# Mutational analysis of a minibinder against an IucA/IucC-like protein

The target was the aerobactin siderophore biosynthesis IucA/IucC-like C-terminal domain-containing protein from Paenibacillaceae.

Target sequence: MDPFLTSDAWRELSGDYSLSTGEALPQSIKSLPLSELLKEETCRAYMEWLMGHIGSPNMSVAASMLVKRMASLLVAPLLSAMTYYNRGIGVQLEHCRLFHPDASAAGTAFPFMALSAAEVTAPETRDREAWRAMVVKQLFAERLTPVMKTIAAAGSVSMAILWENVMARIAPVYGHGQEQEGELRRRIRDDFFYMTQICSGEPFGMRKNPLASLTELDENRRLRGRSKRLTCCLYYQMAPEYCLKCPKP

Starting binder sequence: MPKSIKEKLQELLKAVSKSKSKRSRFFLIWELEDFVEINIEKIISNPELRPDYREALDLIEEER

The predicted pose of the binder on its target:
Amino acid sequence: MDPFLTSDAWRELSGDYSLSTGEALPQSIKSLPLSELLKEETCRAYMEWLMGHIGSPNMSVAASMLVKRMASLLVAPLLSAMTYYNRGIGVQLEHCRLFHPDASAAGTAFPFMALSAAEVTAPETRDREAWRAMVVKQLFAERLTPVMKTIAAAGSVSMAILWENVMARIAPVYGHGQEQEGELRRRIRDDFFYMTQICSGEPFGMRKNPLASLTELDENRRLRGRSKRLTCCLYYQMAPEYCLKCPKP
Amino acid sequence: MPKSIKEKLQELLKAVSKSKSKRSRFFLIWELEDFVEINIEKIISNPELRPDYREALDLIEEER
């Protein structure tokens, strides 16, 4: 058992993101390790099943929603561990299992994730920046990005759209920490600045840093897509008395 | 019996209102957002869901 995975701090953090630890997979109607999503045929088959399971209208929407869910389940908690707790959680893809309990019992058709093992690191006193660079590269270039590329191909969706979904789950980790004080507040700001403004594309497994332009745009508008923005506009026209901050008569 | 869109939407809204930590609140809002996005056509076409939909939009925008 990895000592970090049994710590009180990790138990709190994994609970907040609904991330399971250990091999406990209760009754699941579907499960697979993330390593299986590196295989084009397996990834396509899972996504075709997922499309029907979540009610997605097509494979592109299924791919987009899957990556956003994976960011919620893996990226957000691992970056929280890095920044809030100075702990690098190195996971191998075969030890990251997606699983689907019965949707009526789970309250959602989207998958959850279980980590069965992890390598835990901490920064050395004199060189946190080198450790941080390693943590970011391990999370993205060495793990998540290859999976995202296979998903993108299977769903015929651009990597740019997928990175917008990932950023939608990164930004709140660092935005909700603005109320912190002292060293932690500085670390939150510095780590977000590092990932968005300093990193090249290499730690992300991309030619250019995919997050660099997303901190200056309206992330919600880009991530929602055009049809979803039209739906919000239609809702205003159908129920204008409840539209937020719209001065319309 | 599978729960209706209305029942699930109301459960998610209740879960957000009962959340005790900021991180768990964000995660529940993310689940709410994903549910709304995948079911959006059914939600906006049902007048009984308009108040719940408006509440969900408020929470999603507040988190951003």
């Amino acid at each position: 058992m990895d000592p970090f995975l049994t710590s009180d701090a990790w138990r709190e953090l994994s609970g907040d993101y609904s991330l399971s630890t250990g091999e406990a997979l209760p009754q699941s109607i579907k499960s697979l390790p993330l390593s299986e999503l590196l295989k084009e045929e397996t990834c396509r088959a899972y996504m075709e099943w997922l499309m029907g399971h979540i009610g997605s209208p097509n494979m592109s929407v299924a791919a987009s929603m899957l990556v956003k869910r994976m960011a919620s389940l893996l990226v957000a908690p691992l970056l929280s561990a890095m920044t809030y707790y100075n702990r690098g959680i190195g996971v191998q893809l075969e030890h990251c299992r997606l699983f689907h309990p019965d949707a009526s019992a789970a309250g959602t058709a989207f998958p959850f994730m279980a980590l069965s093992a992890a390598e835990v690191t901490a920064p050395e006193t004199r060189d946190r920046e080198a450790w941080r660079a390693m943590v970011v590269k391990q999370l993205f270039a060495e793990r998540l990005t290859p999976v995202m590329k296979t998903i993108a191909a299977a769903g015929s969706v651009s990597m740019a759209i997928l990175w917008e979904n990932v950023m939608a789950r990164i930004a709140p980790v660092y935005g909700h920490g603005q109320e912190q004080e002292g060293e932690l507040r500085r670390r939150i700001r510095d780590d977000f600045f590092y990932m968005t403004q300093i990193c090249s594309g290499e730690p992300f497994g991309m030619r250019k840093n995919p997050l660099a332009s997303l901190t200056e745009l309206d992330e919600n508008r880009r991530l929602r897509g055009r049809s979803k923005r039209l739906t919000c506009c239609l809702y205003y026209q159908m129920a204008p008395e409840y539209c937020l901050k719209c001065p319309k008569p | 019996m599978p729960k209706s869109i209305k029942e699930k939407l109301q459960e998610l809204l209740k879960a957000v209102s009962k959340s005790k930590s900021k991180r768990s609140r964000f995660f529940l809002i993310w689940e709410l957002e994903d549910f709304v996005e995948i079911n959006i056509e059914k939600i906006i076409s049902n007048p009984e869901l308009r108040p719940d939909y408006r509440e969900a939009l408020d929470l999603i925008e507040e988190e951003r």

All structures and binding effects were computed rather than measured.

## Step 1

The starting binder, the initial reference, received Lys3Ile, Arg54Ala and Leu57Ser. Loop residue Lys3 grazed target Ser104; in helix 3, Arg54 had no stable partner and Leu57 rested against target Tyr235. The set was predicted to be deleterious and was discarded. The variant could not be placed reliably, possibly because serine offered the aromatic ring little nonpolar surface.

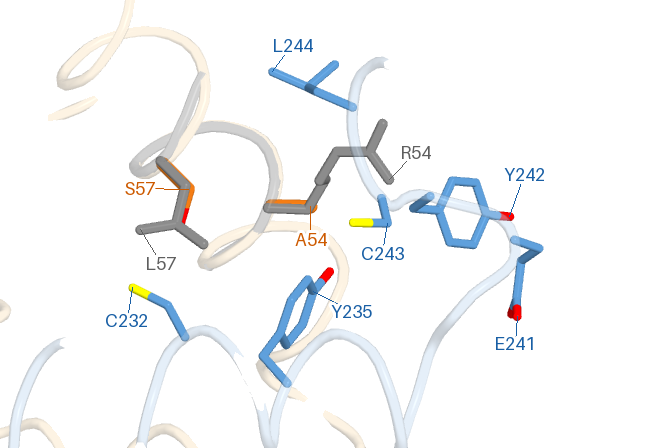
Arg54Ala and Leu57Ser overlaid on the reference pose (old side chains gray, new orange), near target Tyr235 and Tyr242 (blue). Here and below, any dashes link polar atoms that lie close in one sampled model; only those that persist from model to model count as bonds in the text.

## Step 2

Leu57Thr again altered the partner of target Tyr235, while Asp58Val replaced a neighbor without steady contacts. The pair was computed to be unfavorable and was dropped. The binding mode became uncertain; the shorter threonine may not have reached the tyrosine.

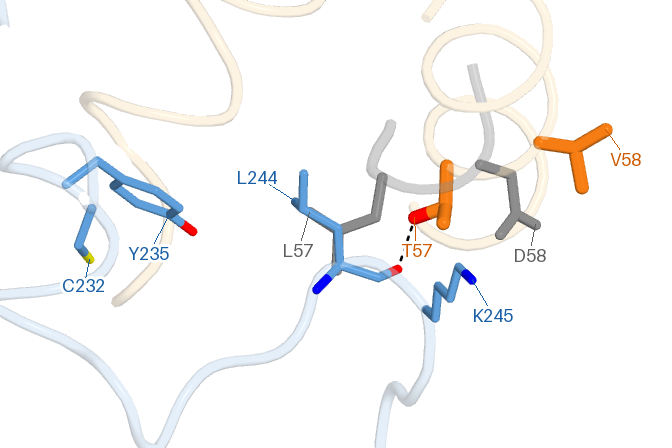
Leu57Thr and Asp58Val near target Tyr235 and Leu244.

## Step 3

Phe27Gln and Glu33Asp changed helix 2, where Phe27 lay against target Tyr17, Ser18, Ser72 and Leu73, and Glu33 formed a salt bridge with target Arg169. Predicted to be deleterious, the pair was rejected. No dependable complex emerged, perhaps reflecting lost aromatic packing or the shorter reach of aspartate.

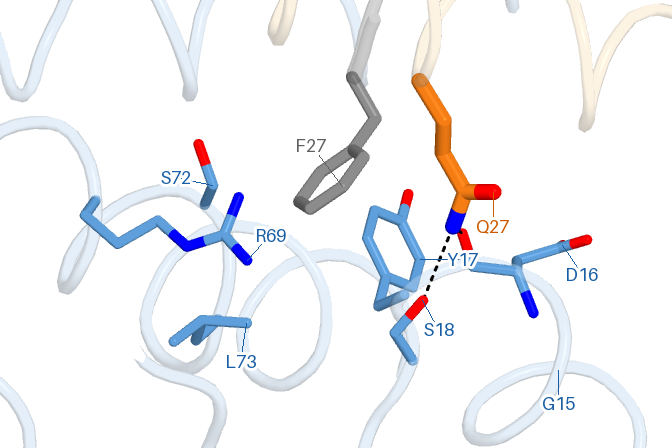
Phe27Gln among target Tyr17, Ser18, Ser72 and Leu73.

## Step 4

Ser21Asn and Arg23Leu were combined with Arg54Glu, outside the interface. Loop residue Ser21 hydrogen-bonded to target Asp16. Arg23, in helix 2, lay along target Leu13, Asp16 and Tyr17, pairing with the aspartate and hydrogen-bonding to target Tyr85. The variant was computed to be strongly unfavorable and was discarded. Its placement was unresolved, plausibly because leucine could not replace arginine's polar interactions.

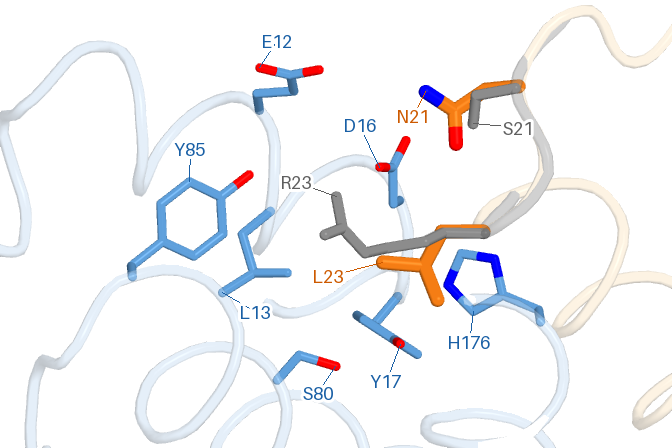
Arg23Leu and Ser21Asn overlaid on the reference pose, near target Asp16 and Tyr85.

## Step 5

This step introduced Lys8Ser, Ile38Ser and Arg50Met. Only Ile38, in helix 2, had steady contacts, with target Ile54, Gly55 and Ser56. The effect was predicted to be strongly deleterious, and the reference stood. No clear binding mode remained; a small polar residue at 38 probably left that patch uncovered.

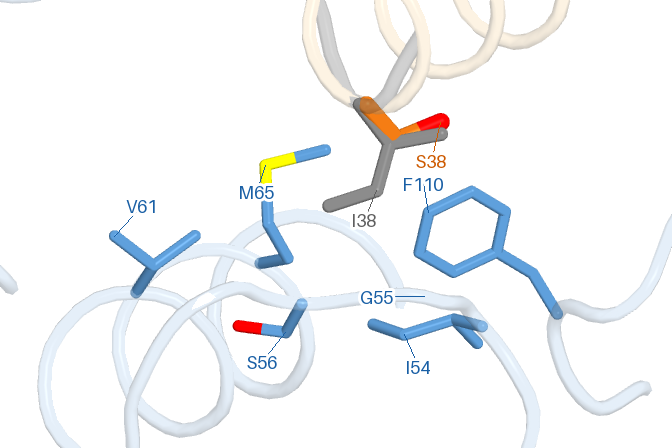
Ile38Ser overlaid on the reference pose, near target Ile54, Gly55 and Ser56.

## Step 6

Trp30Tyr was accompanied by Arg54Asn and Arg64Lys, both at sites lacking stable contacts. Trp30, in helix 2, spanned target Tyr17, Ser72, Ala76, Arg169 and Pro172. Computed to be highly unfavorable, the set was dropped. The complex was poorly defined, suggesting that tyrosine could not fill the indole's space between the target helices.

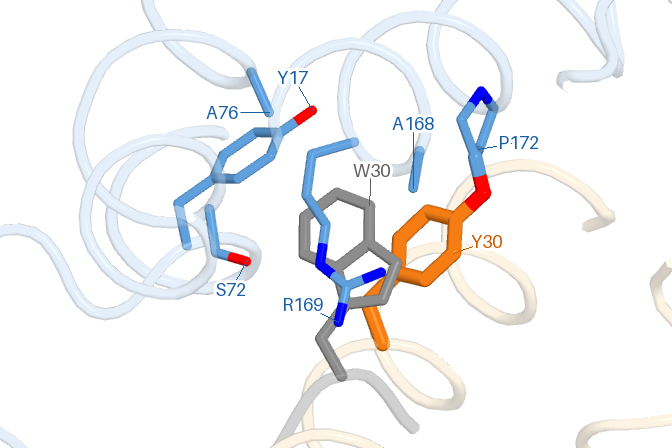
Trp30Tyr among target Tyr17, Ala76, Arg169 and Pro172.

## Step 7

Lys3Arg, Ile38Thr and Glu61Asp came next. Lys3 brushed target Ser104, Ile38 covered the target Ile54 patch, and Glu61 in helix 3 had no steady partner. The combination was predicted to be strongly deleterious and was rejected. Its orientation was uncertain; threonine is branched like isoleucine but may have been too small and polar.

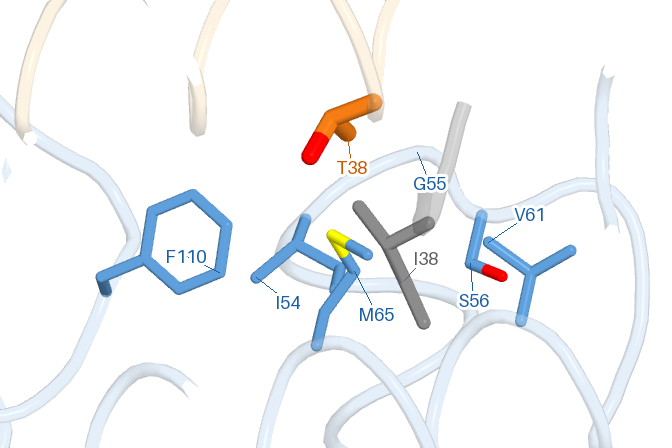
Ile38Thr near target Ile54, Ser56 and Met65.

## Step 8

Glu31Gln and Glu37Arg in helix 2 were joined by Arg50Gln, off the interface. Glu31 formed a salt bridge with target Arg69, and Glu37 with target Lys68. The reference was retained, as the set was computed to be highly unfavorable. No reliable complex resulted, probably because one acid was neutralized and another reversed opposite a basic surface.

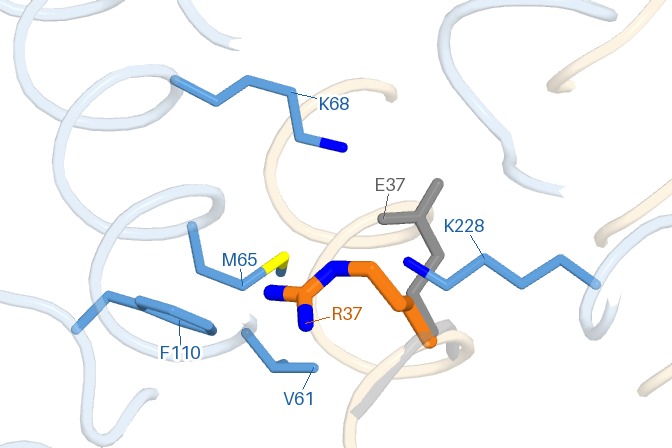
Glu37Arg overlaid on the reference pose, near target Lys68 and Lys228.

## Step 9

The mutations were Glu11Phe in helix 1, and Lys22Pro and Ile38Leu in helix 2. Glu11 lacked steady contacts, Lys22 paired with target Glu179, and Ile38 met target Ile54, Gly55 and Ser56. The variant was predicted to be beneficial and became the reference.

The binder shifted: Phe11 met target loop residue Gly107, Pro22 lay against target His176, and Leu38 retained target Ile54 and Ser56. Binder Glu37 and Ile40 also reached target Tyr235 and Ala239, respectively. Added nonpolar packing may have outweighed the lost salt bridge, and proline is often tolerated at the start of a helix, but no mutation could be credited alone.

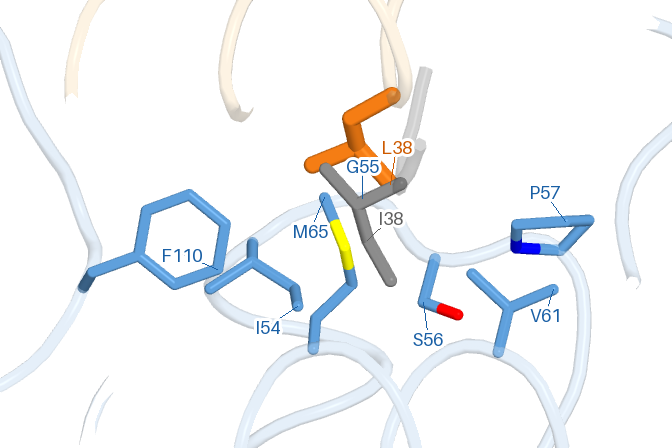
Ile38Leu near target Ile54, Ser56, Met65 and Phe110.

## Step 10

Ser21Arg, Phe26Lys and Leu57Phe were made together. Ser21 hydrogen-bonded to target Asp16, Phe26 in helix 2 leaned on target His176, and Leu57 now only grazed target Tyr242. Computed to be favorable, all three were carried forward.

Arg21 formed salt bridges with target Glu12 and Asp16. Lys26 lay against target Pro172 and hydrogen-bonded to its backbone, while Phe57 skimmed target Tyr242 and Cys243. The new polar interactions offered a likely explanation, although their effects were not separated.

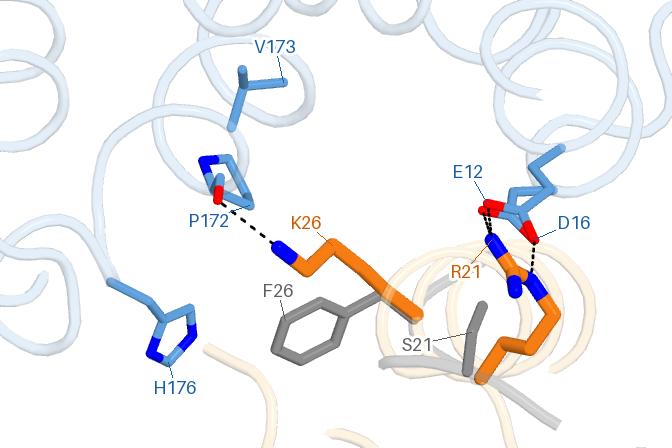
Phe26Lys and Ser21Arg with target Glu12, Asp16 and Pro172.

## Step 11

Phe27Tyr added a hydroxyl to the ring lying between target Tyr17 and Leu73, and Glu61Asp shortened a residue without stable contacts. The pair was predicted to be strongly deleterious and was discarded. The binder could not be positioned with confidence; the site may have lacked room or a partner for the hydroxyl.

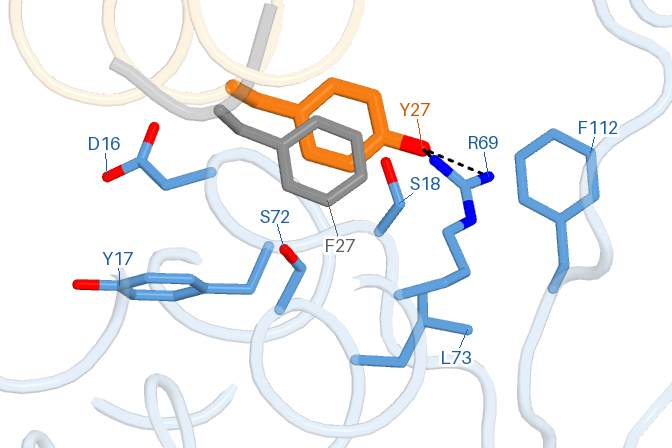
Phe27Tyr among target Tyr17, Leu73 and Phe112.

## Step 12

Trp30Phe reduced the ring system stretching from target Tyr17 to Pro172, and Glu61Gln neutralized an unengaged acid. This variant was computed to be highly unfavorable and was dropped. Phe30 kept target Arg169 and Pro172 but lost Tyr17, Ser72 and Ala76, while Gln61 brushed target Leu244. A single ring apparently reached only one side of the site.

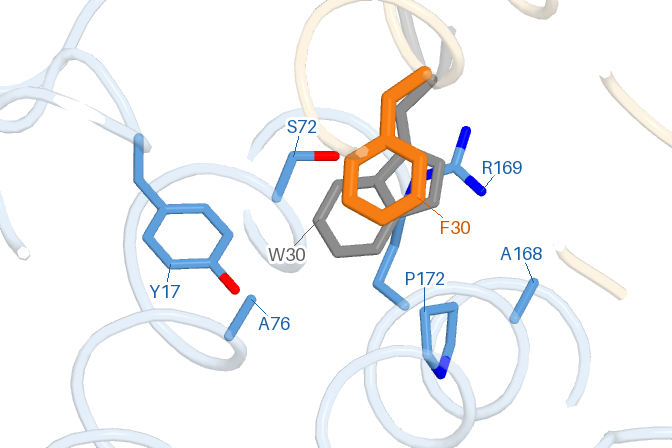
Trp30Phe among target Tyr17, Ser72, Arg169 and Pro172.

## Step 13

Trp30Gln removed the same indole, and Arg50Val replaced a helix 3 residue grazing target Tyr242. The change was predicted to be strongly deleterious, leaving the reference in place. No trustworthy arrangement was found, consistent with a need for a broad aromatic surface at 30.

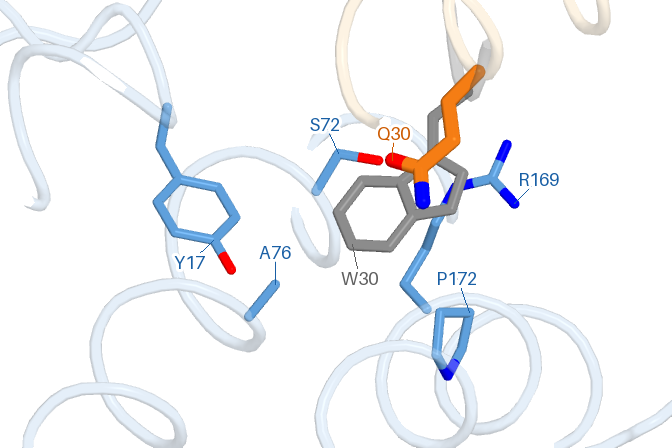
Trp30Gln among target Tyr17, Ala76 and Pro172.

## Step 14

Leu28Lys altered a helix 2 residue without steady contacts, and Glu63Ile a helix 3 residue lightly touching target His176. The pair was predicted to be beneficial and entered the reference. Lys28 remained unengaged and Ile63 only skimmed target Pro172, so the contacts did not explain the gain.

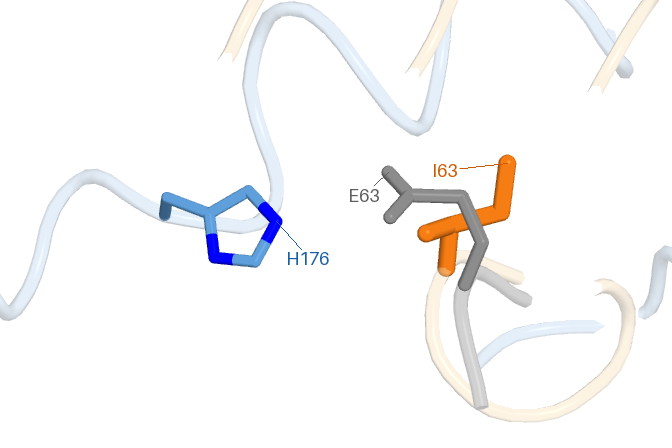
Glu63Ile near target His176.

## Step 15

Phe27Gln, Glu31Ala and Glu33Asp all fell in helix 2. Phe27 occupied the site by target Tyr17, Glu31 paired with target Arg69, and Glu33 now bridged target Lys68 and Arg169. Computed to be strongly unfavorable, the set was rejected. The binding mode was unresolved, possibly because packing and charge pairing were weakened together.

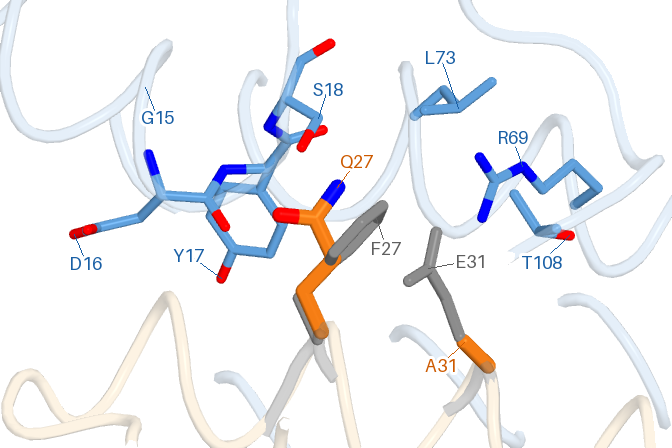
Phe27Gln and Glu31Ala overlaid on the reference pose, near target Tyr17 and Arg69.

## Step 16

Phe27Gln and Trp30Phe changed both aromatics contacting target Tyr17 and Ser72, while Phe57Leu reverted a residue grazing target Lys248. The variant was predicted to be highly deleterious and was not kept.

Gln27 lay against target Tyr17 and Ser72 and hydrogen-bonded to their backbones, Phe30 reached only target Arg169 and Pro172, and Leu57 had no stable partner. Binder Lys26 gained a hydrogen bond to target His176. The added bonds apparently did not compensate for lost aromatic packing.

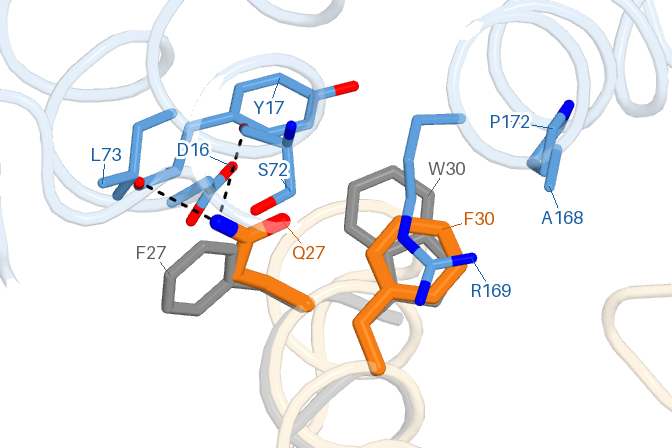
Phe27Gln and Trp30Phe with target Tyr17, Ser72 and Arg169.

## Step 17

Phe27His was combined with Tyr53Trp in helix 3 and Arg64Tyr at the C-terminus. Phe27 contacted target Tyr17, Ser18, Ser72 and Leu73, Tyr53 was unengaged, and Arg64 hydrogen-bonded to target Thr231. The set was computed to be unfavorable and was dropped.

His27 hydrogen-bonded to target Ser18 and the Tyr17 backbone but lost Ser72 and Leu73. Trp53 met target Tyr242, and Tyr64 hydrogen-bonded to target Arg169. Binder Val36 and Ile60 also reached target Tyr235, and binder Glu37 reached target Met65. These gains may have only partly offset poorer packing at 27.

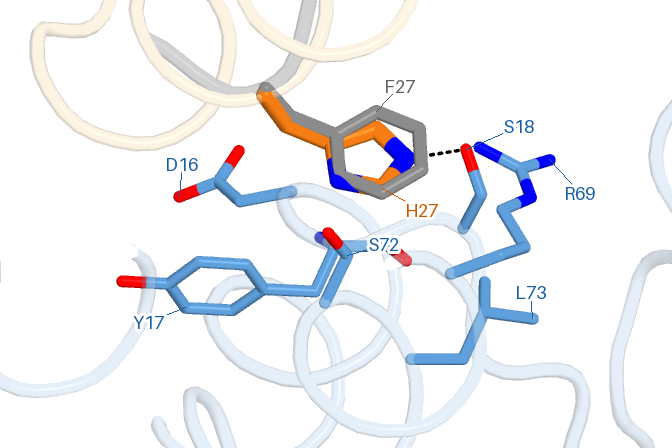
Phe27His among target Tyr17, Ser18, Ser72 and Leu73.

## Step 18

Phe27Asp, Glu37Trp and Ile40Val modified helix 2. Phe27 sat between target Tyr17 and Leu73, Glu37 paired with target Lys68, and both Glu37 and Ile40 rested on target Tyr235. Predicted to be strongly deleterious, the set was discarded. No credible placement remained; burying a charge at 27 and losing a salt bridge were plausible causes.

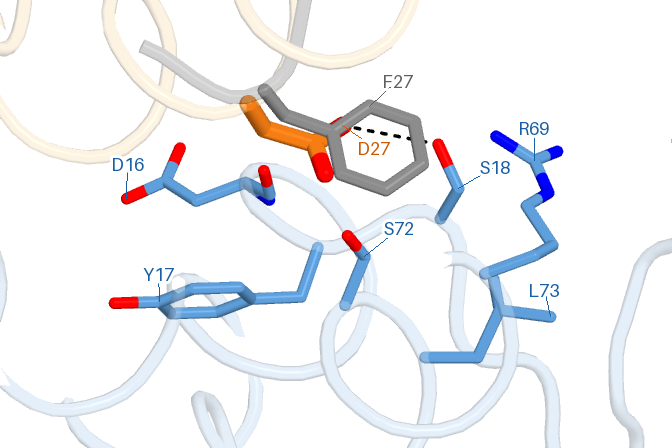
Phe27Asp near target Asp16, Tyr17 and Leu73.

## Final design and target preferences

The best design was the reference from step 14, carrying Glu11Phe, Ser21Arg, Lys22Pro, Phe26Lys, Leu28Lys, Ile38Leu, Leu57Phe and Glu63Ile. Together these were computed to be strongly favorable relative to the start, and the interface was modelled with confidence.

Final binder sequence: MPKSIKEKLQFLLKAVSKSKRPRSRKFKIWELEDFVELNIEKIISNPELRPDYREAFDLIEEIR

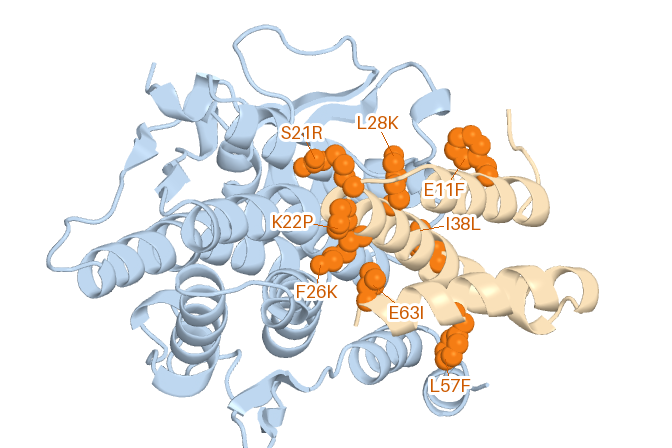
The final complex, with the target pale blue, the binder pale orange and the mutated side chains as orange spheres.

The predictions favored an interface carried by binder helix 2, although every step combined mutations, so individual preferences remained inferences. At its center, they favored phenylalanine at 27 and tryptophan at 30, both against target Tyr17 and Ser72. Position 38 suited an aliphatic residue, with leucine finally contacting target Ile54, Ser56, Met65 and Phe110.

Around this core, the favored designs matched the target's charges. Acids at binder positions 31, 33, 34 and 37 faced target Lys68, Arg69 and Arg169, while arginines at 21 and 23 lay by the target helix bearing Glu12 and Asp16. Lysine at 26 supplied a hydrogen bond to the target backbone.

The predictions argued against polar or hydroxylated replacements at 27, smaller residues at 30, small polar residues at 38, and removing binder Arg23 or the interface acids. Extra peripheral contacts did not rescue a variant with an altered aromatic core.